# Nanobody changes against an archaeal riboflavin kinase

Target, riboflavin kinase from Archaea: MMVRIRGKVFSGKGEGKHYLKKSEYREFFSELLGGSVYPGTLNLRLAQKWGELKNWSSYKPKSYGKIFYKLGKLHQRDLSIPIVLVRPVLTDYEEKIIEVVARQHLKKELNLHDGDVVTIE

Starting nanobody, the binder, numbered sequentially along its chain: EVQLVESGGGLVQPGGSLRLSCAASGVTGRIYVAGWFRQAPGKGREFVATHRTKDGTSRTNYADSVKGRFTISRDNAGNSVYLQMNSLRAEDTAVYYCLFTAVDYRDPYNVYWYWGQGTQVTVSS

This is the structural model for those sequences.
Amino acid sequence: MMVRIRGKVFSGKGEGKHYLKKSEYREFFSELLGGSVYPGTLNLRLAQKWGELKNWSSYKPKSYGKIFYKLGKLHQRDLSIPIVLVRPVLTDYEEKIIEVVARQHLKKELNLHDGDVVTIE
Amino acid sequence: EVQLVESGGGLVQPGGSLRLSCAASGVTGRIYVAGWFRQAPGKGREFVATHRTKDGTSRTNYADSVKGRFTISRDNAGNSVYLQMNSLRAEDTAVYYCLFTAVDYRDPYNVYWYWGQGTQVTVSS
Repeated sequence: MMVRIRGKVFSGKGEGKHYLKKSEYREFFSELLGGSVYPGTLNLRLAQKWGELKNWSSYKPKSYGKIFYKLGKLHQRDLSIPIVLVRPVLTDYEEKIIEVVARQHLKKELNLHDGDVVTIE
Repeated sequence: EVQLVESGGGLVQPGGSLRLSCAASGVTGRIYVAGWFRQAPGKGREFVATHRTKDGTSRTNYADSVKGRFTISRDNAGNSVYLQMNSLRAEDTAVYYCLFTAVDYRDPYNVYWYWGQGTQVTVSS
């Protein structure tokens, strides 16, 4: 049974852009998504704490901090885009915030603005 | 219908070896990455190893905790992935899952993830 959750888009501090410049993270996500990832993240505020979602996986690169992640799809209108939900252990974001990695530039491809709501499964 | 068949798990003493296999059938996309993940009781699923092939080039990636002890490989067709596990330790005890990432033939931005059902590896005296 797939769990669908809603997330509200907001503009963050560009932290995903920072860690996605590191080849260990970027290559790992690119392997999961079948090709080179866009070097940025979409930030989402959830209705619940990230840790209340089940079935997180973890990845610890040699040179950098551990991250938790989930494979999923982002739905907007008729589109369904493969994504990785990311929660770095060393983040200072509050517990309802997650970051989304995709091969597409999600804000541009989906014409998203702060406050918009998307569905994740 | 896509089917993933994992095998090779079992009970082994510390310092021993096991070889895991995962064979995929019915996959309609191009298999880009094959890998192994593991989950110990009460813990999340963690990355172990991946093997990627693109444009004739292959690359492997290992979790630091298994590097030098585990070796991932694939058959020539790319439909099977293997994990040779040497020098096993108690902390390697987990259910091991294979994952195949397939890229859609018509839309290279669309991917499918196929997880195996898991095979138990227990390292105990």

All structures and effects here are computed, not measured, with each effect drawn from a comparison of modelled interfaces.

## Variant 1

Problem: What does p.Val33Ile/p.Leu99Tyr, in CDR1 and CDR3, do to the starting design, our first reference?

Solution: The predicted effect is strongly negative, so the reference stays. Val33 packs against target Glu31, and Leu99 grazes target Leu32. With both enlarged, no reliable binding arrangement emerges. Crowding is plausible, but neither change is tested alone.

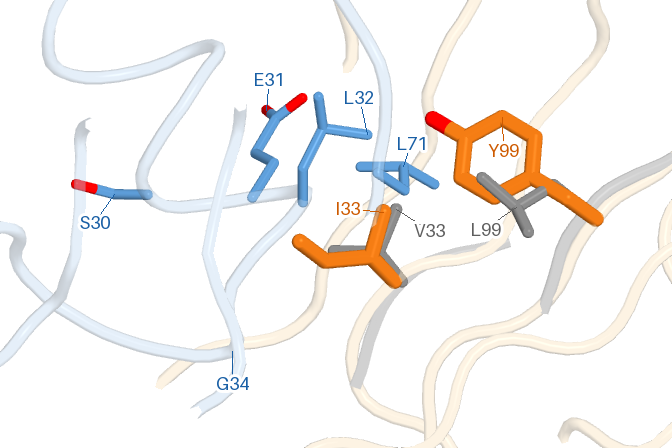
Close-up of p.Val33Ile/p.Leu99Tyr overlaid on the reference pose near target Glu31 and Leu32, with old side chains gray, new ones orange and target residues blue. Here and below, any dashes link polar atoms that lie close in one sampled model; a bond that most other predictions lack is treated as absent in the text.

## Variant 2

Problem: How does p.Pro108Trp/p.Val111Gln, both in CDR3, fare?

Solution: A large loss is predicted. In the reference, Pro108's backbone hydrogen-bonds to target Arg103, while Val111 lies against target Leu33 and Pro82 and makes a backbone hydrogen bond to target Lys73. The variant cannot be placed reliably. Losing proline's rigidity or putting an amide on a nonpolar patch could be responsible.

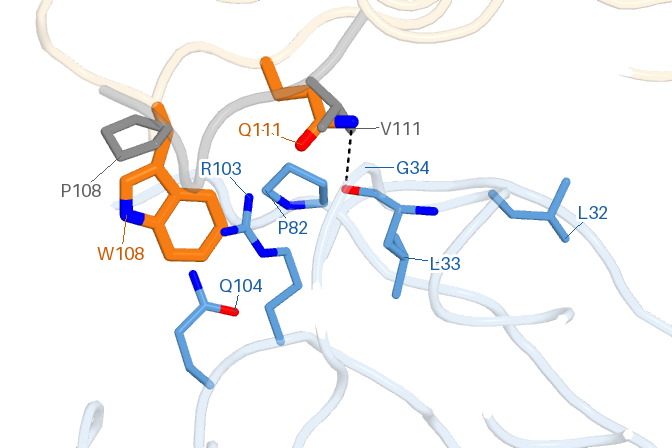
Close-up of p.Pro108Trp/p.Val111Gln with target Leu33, Pro82 and Arg103.

## Variant 3

Problem: What follows from p.Trp113Ser in CDR3?

Solution: The predicted effect is sharply negative. Trp113 covers target Leu33, Leu71, Gly72 and Pro82 and hydrogen-bonds to the backbone of target Leu32. Serine is far too small to span this nonpolar surface, which probably explains why the modelled complex becomes uncertain.

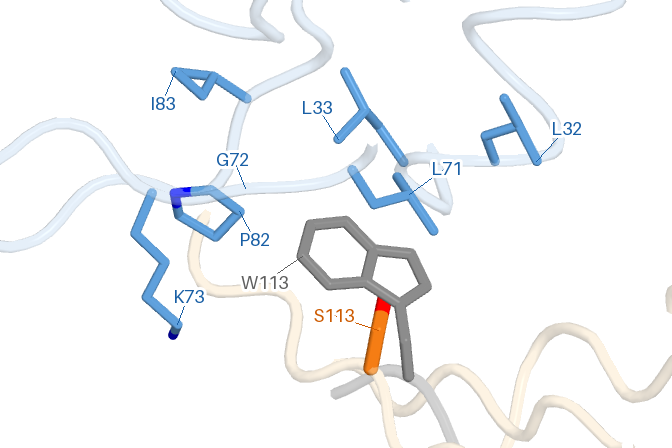
Close-up of p.Trp113Ser among target Leu32, Leu33, Leu71 and Pro82.

## Variant 4

Problem: Does p.Ala102Val, in CDR3, make a difference?

Solution: It brings a predicted gain and becomes the reference. Neither side chain touches the target consistently. Elsewhere, binder Trp113 adds packing against target Lys73, while binder Arg59 loses its salt bridge to target Glu27. Branched valine may steady the loop, though the contacts do not establish a cause.

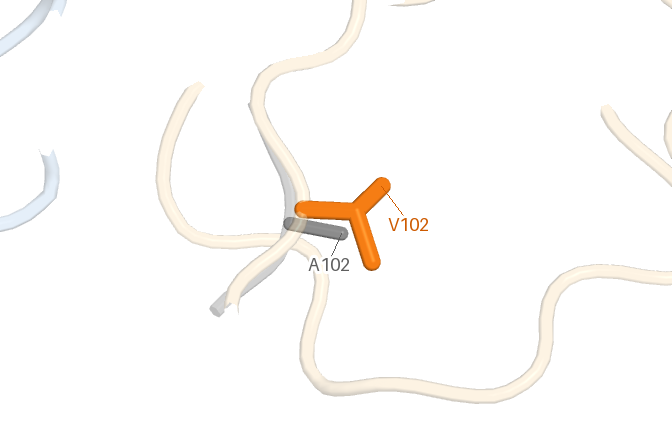
Close-up of p.Ala102Val, with no target residue near enough to draw.

## Variant 5

Problem: What happens with p.Thr50Lys in CDR2?

Solution: The predicted loss is large. Thr50 hydrogen-bonds to target Glu31; lysine instead packs against it and forms a salt bridge, while binder Trp113 loses contact with target Lys73. Despite the matching charge, the longer side chain may disturb the surrounding fit.

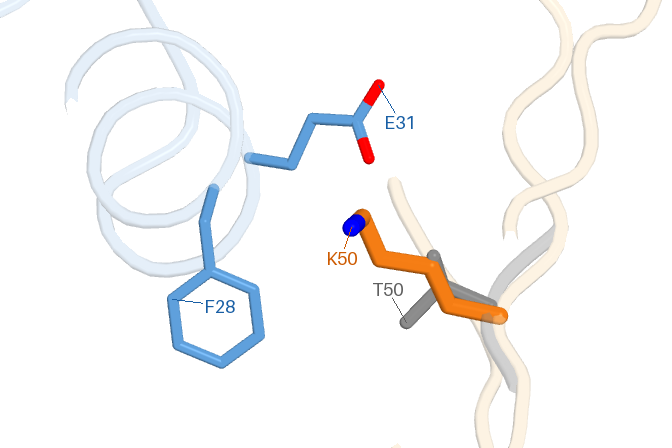
Close-up of p.Thr50Lys beside target Phe28 and Glu31.

## Variant 6

Problem: How does p.Tyr32Leu/p.Asn110Val, in CDR1 and CDR3, compare with the reference?

Solution: Its predicted effect is strongly negative. Tyr32 rests on target Glu31 and Gly34, and Asn110 brushes target Lys73 and Pro82. The variant finds no dependable pose. Removing the ring or the amide could each matter.

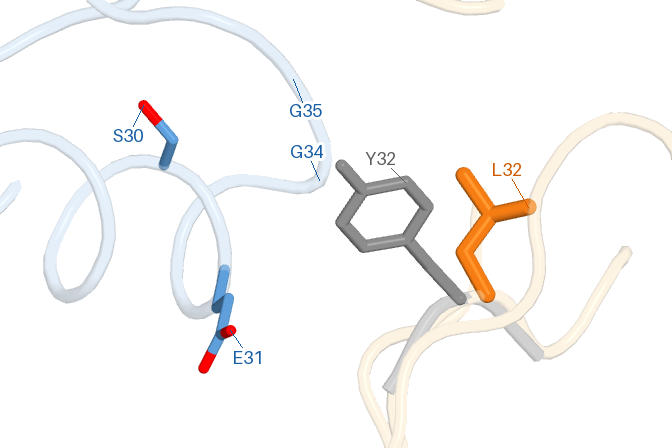
Close-up of p.Tyr32Leu near target Glu31 and Gly34.

## Variant 7

Problem: What is the effect of p.Val33Lys in CDR1?

Solution: A large predicted loss results. Val33 packs against target Glu31, whose charge might seem to invite lysine, yet the binder's placement becomes unreliable. The site probably needs a compact side chain more than a positive charge.

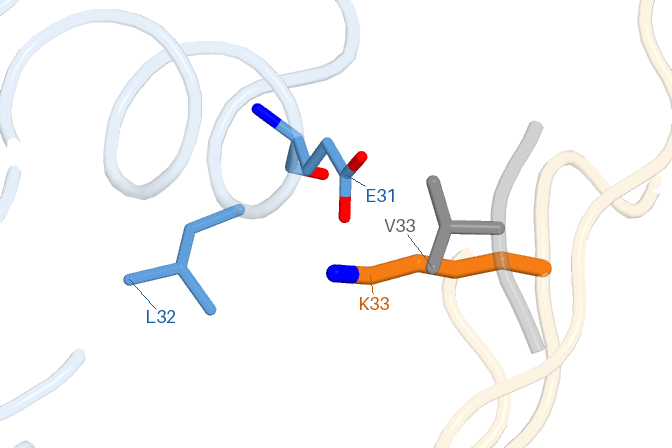
Close-up of p.Val33Lys beside target Glu31 and Leu32.

## Variant 8

Problem: What does p.Asn110His/p.Trp113Asn do in CDR3?

Solution: The predicted effect is heavily negative. Asn110 only skims target Lys73 and Pro82, whereas Trp113 covers the patch around target Leu33 and Leu71. No convincing complex forms. Given variant 3, losing tryptophan is the likelier cause, although histidine may contribute.

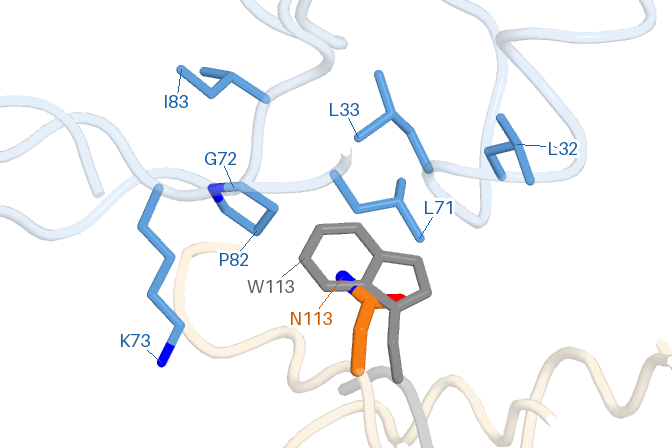
Close-up of p.Trp113Asn among target Leu33, Leu71, Lys73 and Pro82.

## Variant 9

Problem: How does p.Val33Arg/p.Thr50Tyr, in CDR1 and CDR2, perform?

Solution: The prediction is a large loss. Val33 packs on target Glu31 and Thr50 hydrogen-bonds to it; with the replacements, the pose is unresolved. Both add bulk around the same glutamate, suggesting limited room, as in variants 5 and 7.

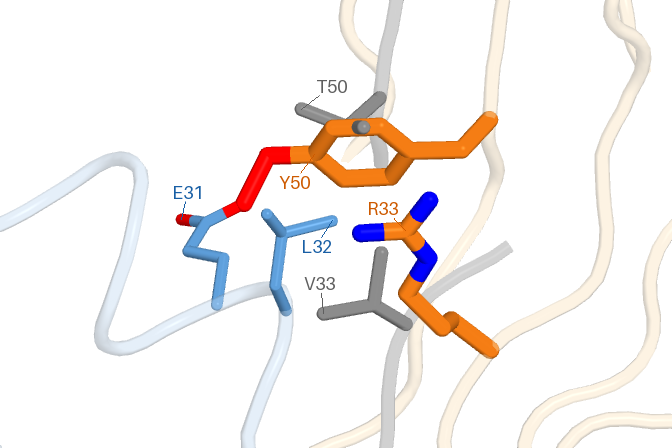
Close-up of p.Val33Arg/p.Thr50Tyr by target Glu31 and Leu32.

## Variant 10

Problem: What comes of p.Arg52Lys/p.Trp113Ile, in CDR2 and CDR3?

Solution: The predicted effect is very negative, with no trustworthy pose. Arg52 has no consistent target contact in this reference, so suspicion falls on position 113. Isoleucine is nonpolar but lacks tryptophan's broad face and the ring NH that can bond to target Leu32's backbone. The two changes are not separated, however.

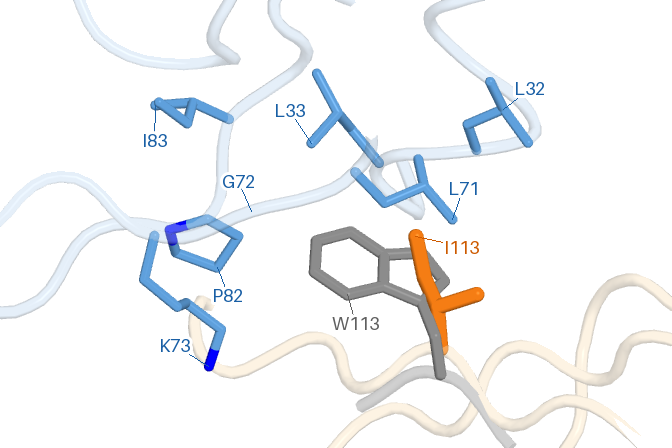
Close-up of p.Trp113Ile overlaid on the reference pose, with target Leu32, Leu33, Leu71 and Pro82.

## Variant 11

Problem: How does p.Val103Ala/p.Val111Ile, both in CDR3, turn out?

Solution: There is a predicted loss, milder than the earlier ones. Ile111 keeps valine's contacts with target Lys73 and Pro82 and also reaches target Leu33. However, Ala103 gives up valine's light touch on target Gly34, and binder Pro108 loses its hydrogen bond to target Arg103. Either change might shift the loop.

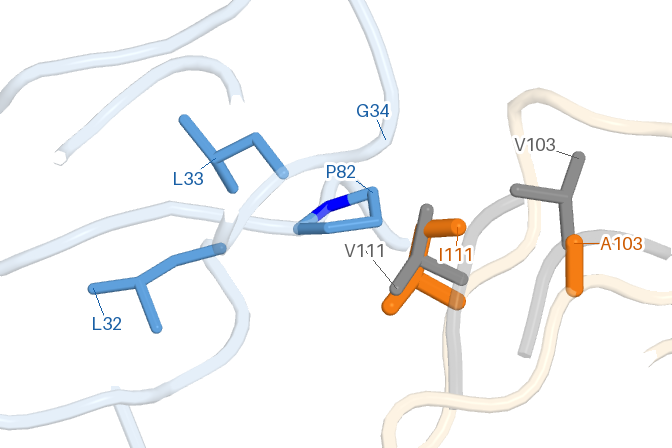
Close-up of p.Val103Ala/p.Val111Ile with target Leu33, Gly34 and Pro82.

## Variant 12

Problem: What does p.Asn110Gln do in CDR3?

Solution: The predicted effect is positive, and this variant, which retains Val102, becomes the reference. Asparagine only grazes target Lys73 and Pro82. Glutamine hydrogen-bonds to target Lys73 and the backbone of target Ser80, and packs on Pro82. Its extra methylene seems to bring the amide within reach. Binder Tyr109 and Val111 also gain packing on target Gln104 and Leu33, respectively.

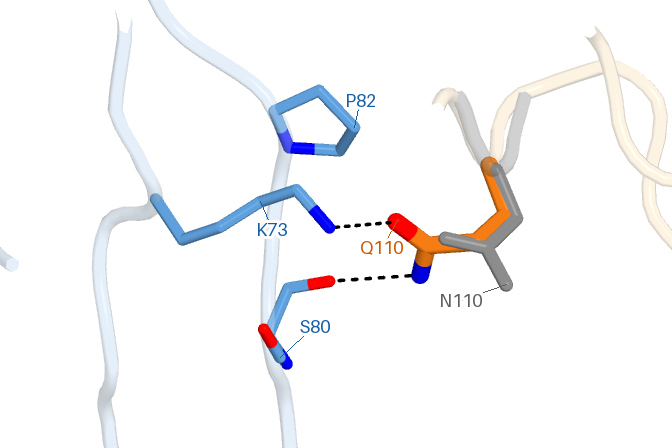
Close-up of p.Asn110Gln with target Lys73, Ser80 and Pro82.

## Variant 13

Problem: How does p.Tyr32Asp, in CDR1, affect the design?

Solution: It causes a large predicted loss and leaves the pose uncertain. Tyrosine's ring lies against target Glu31 and Gly34. Aspartate probably offers too little surface, and its negative charge may repel the glutamate.

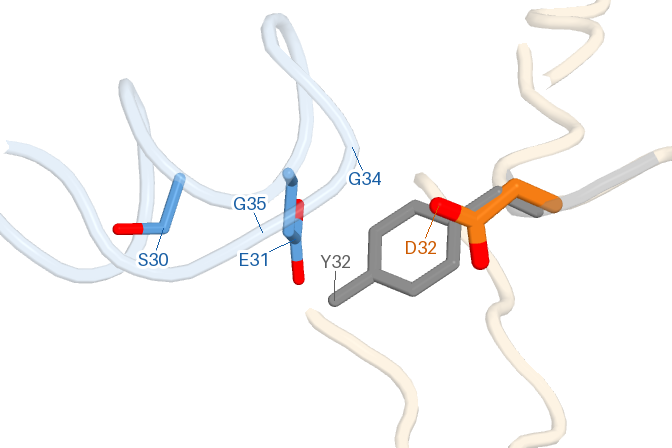
Close-up of p.Tyr32Asp overlaid on the reference pose, near target Glu31 and Gly34.

## Variant 14

Problem: What about p.Tyr32Phe at the same position?

Solution: The predicted effect is roughly neutral, and the reference keeps Tyr32. Phenylalanine preserves the packing on target Glu31 and Gly34, although binder Arg52 loses a salt bridge to Glu31. Alongside variants 6 and 13, this suggests that the ring matters more than the hydroxyl.

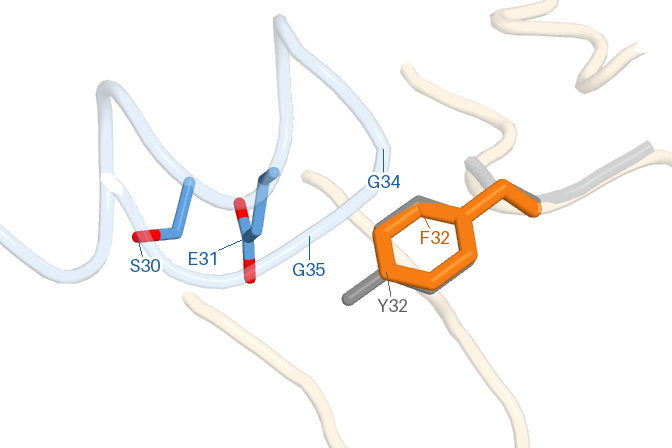
Close-up of p.Tyr32Phe near target Glu31 and Gly34.

## Variant 15

Problem: What results from p.Thr101Tyr in CDR3?

Solution: The predicted effect is strongly negative. Thr101 sits just within reach of target Glu31, Leu32 and Gly34, and with tyrosine no credible pose is found. Light contact need not mean spare room: the ring may simply not fit.

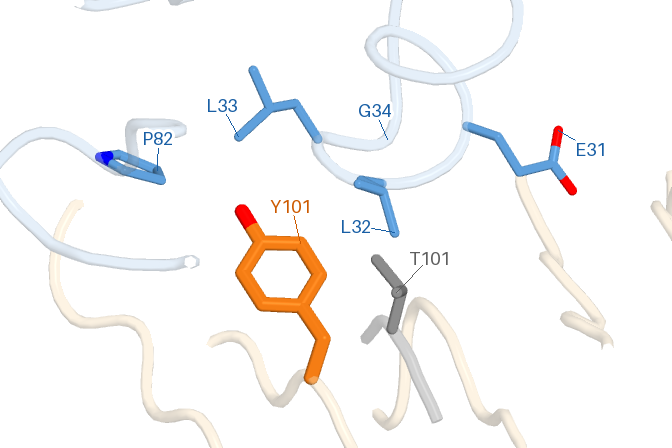
Close-up of p.Thr101Tyr beside target Glu31, Leu32 and Gly34.

## Variant 16

Problem: How does p.Thr50Ser/p.Leu99Gly, in CDR2 and CDR3, fare?

Solution: A large loss is predicted, with the binder's position in doubt. Thr50 hydrogen-bonds to target Glu31, and Leu99 brushes target Leu32 and Leu71. Serine retains a hydroxyl but lacks the methyl, while glycine may leave a cavity and loosen the loop's base. Either could be at fault.

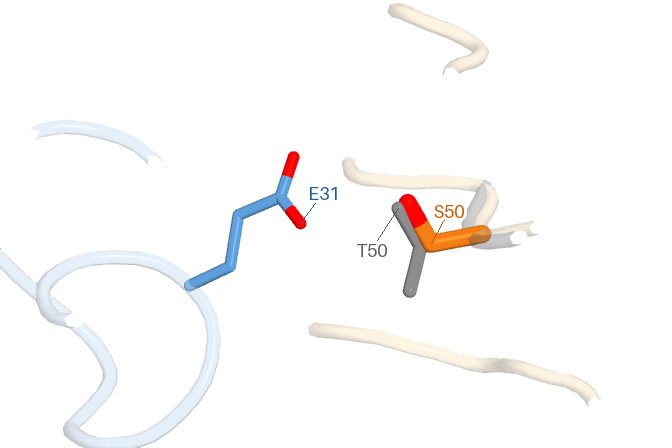
Close-up of p.Thr50Ser overlaid on the reference pose, beside target Glu31.

## Variant 17

Problem: What is the effect of p.Tyr109Trp/p.Tyr112Arg in CDR3?

Solution: The pair gives a predicted gain and becomes the reference. Trp109 packs on target Arg103 and Gln104 as tyrosine does, perhaps benefiting from its broader ring. Arg112 loses tyrosine's faint contact with target Lys73. Binder Arg45 trades a hydrogen bond to target Ser57 for a backbone one to target Trp56, and binder Gln110 loses its bond to target Lys73 and packing on target Pro82. These mixed shifts do not clearly explain the gain, and neither change can be credited alone.

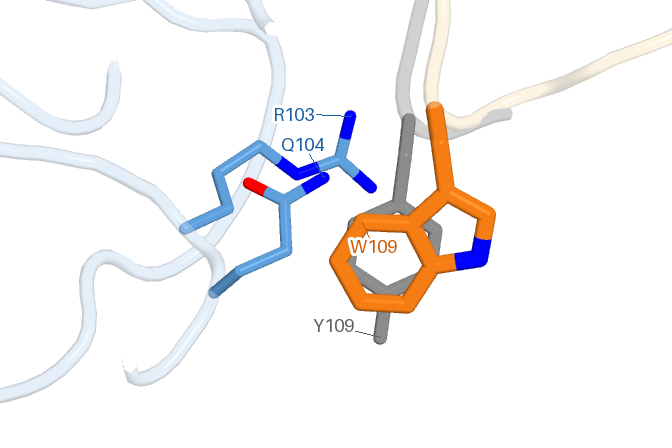
Close-up of p.Tyr109Trp with target Arg103 and Gln104.

## What this target wants

The best design carries p.Ala102Val/p.Tyr109Trp/p.Asn110Gln/p.Tyr112Arg, with a confidently modelled interface and a large predicted gain over the start.

Its sequence: EVQLVESGGGLVQPGGSLRLSCAASGVTGRIYVAGWFRQAPGKGREFVATHRTKDGTSRTNYADSVKGRFTISRDNAGNSVYLQMNSLRAEDTAVYYCLFTVVDYRDPWQVRWYWGQGTQVTVSS

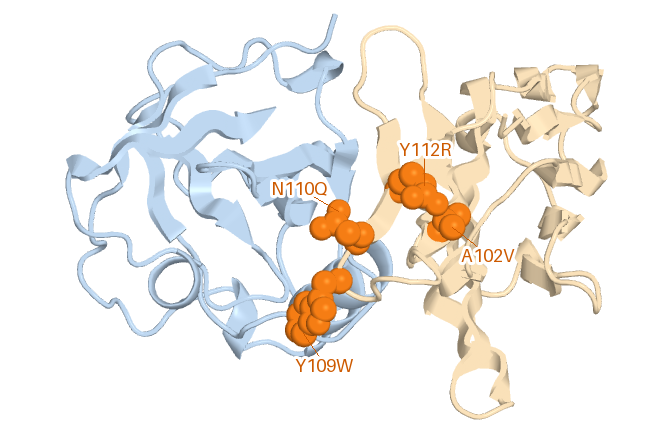
The whole final complex, with the target pale blue, the binder pale orange and side chains that differ from the start as orange spheres.

The predictions favor keeping binder Trp113 on the nonpolar patch of target Leu33, Leu71, Gly72 and Pro82, with Val111 alongside. Around target Glu31, they favor an aromatic ring at binder position 32, compact Val33 and hydrogen-bonding Thr50.

In CDR3, they favor Val102, the longer amide of Gln110 reaching target Ser80's backbone, and Trp109 against target Arg103 and Gln104, tested only together with Arg112. Binder Leu99, Val103 and Pro108 are changed only in losing pairs, so keeping them is the cautious choice. Framework Arg45 and Phe47, never varied, make backbone hydrogen bonds with the target's Trp56–Ser58 stretch, and Phe47 also packs on target Phe28 and Tyr59.

The predictions argue against shrinking binder Trp113, removing the ring at 32, adding bulk at 101, or placing long, positively charged side chains at 33 or 50 merely because a target glutamate is nearby.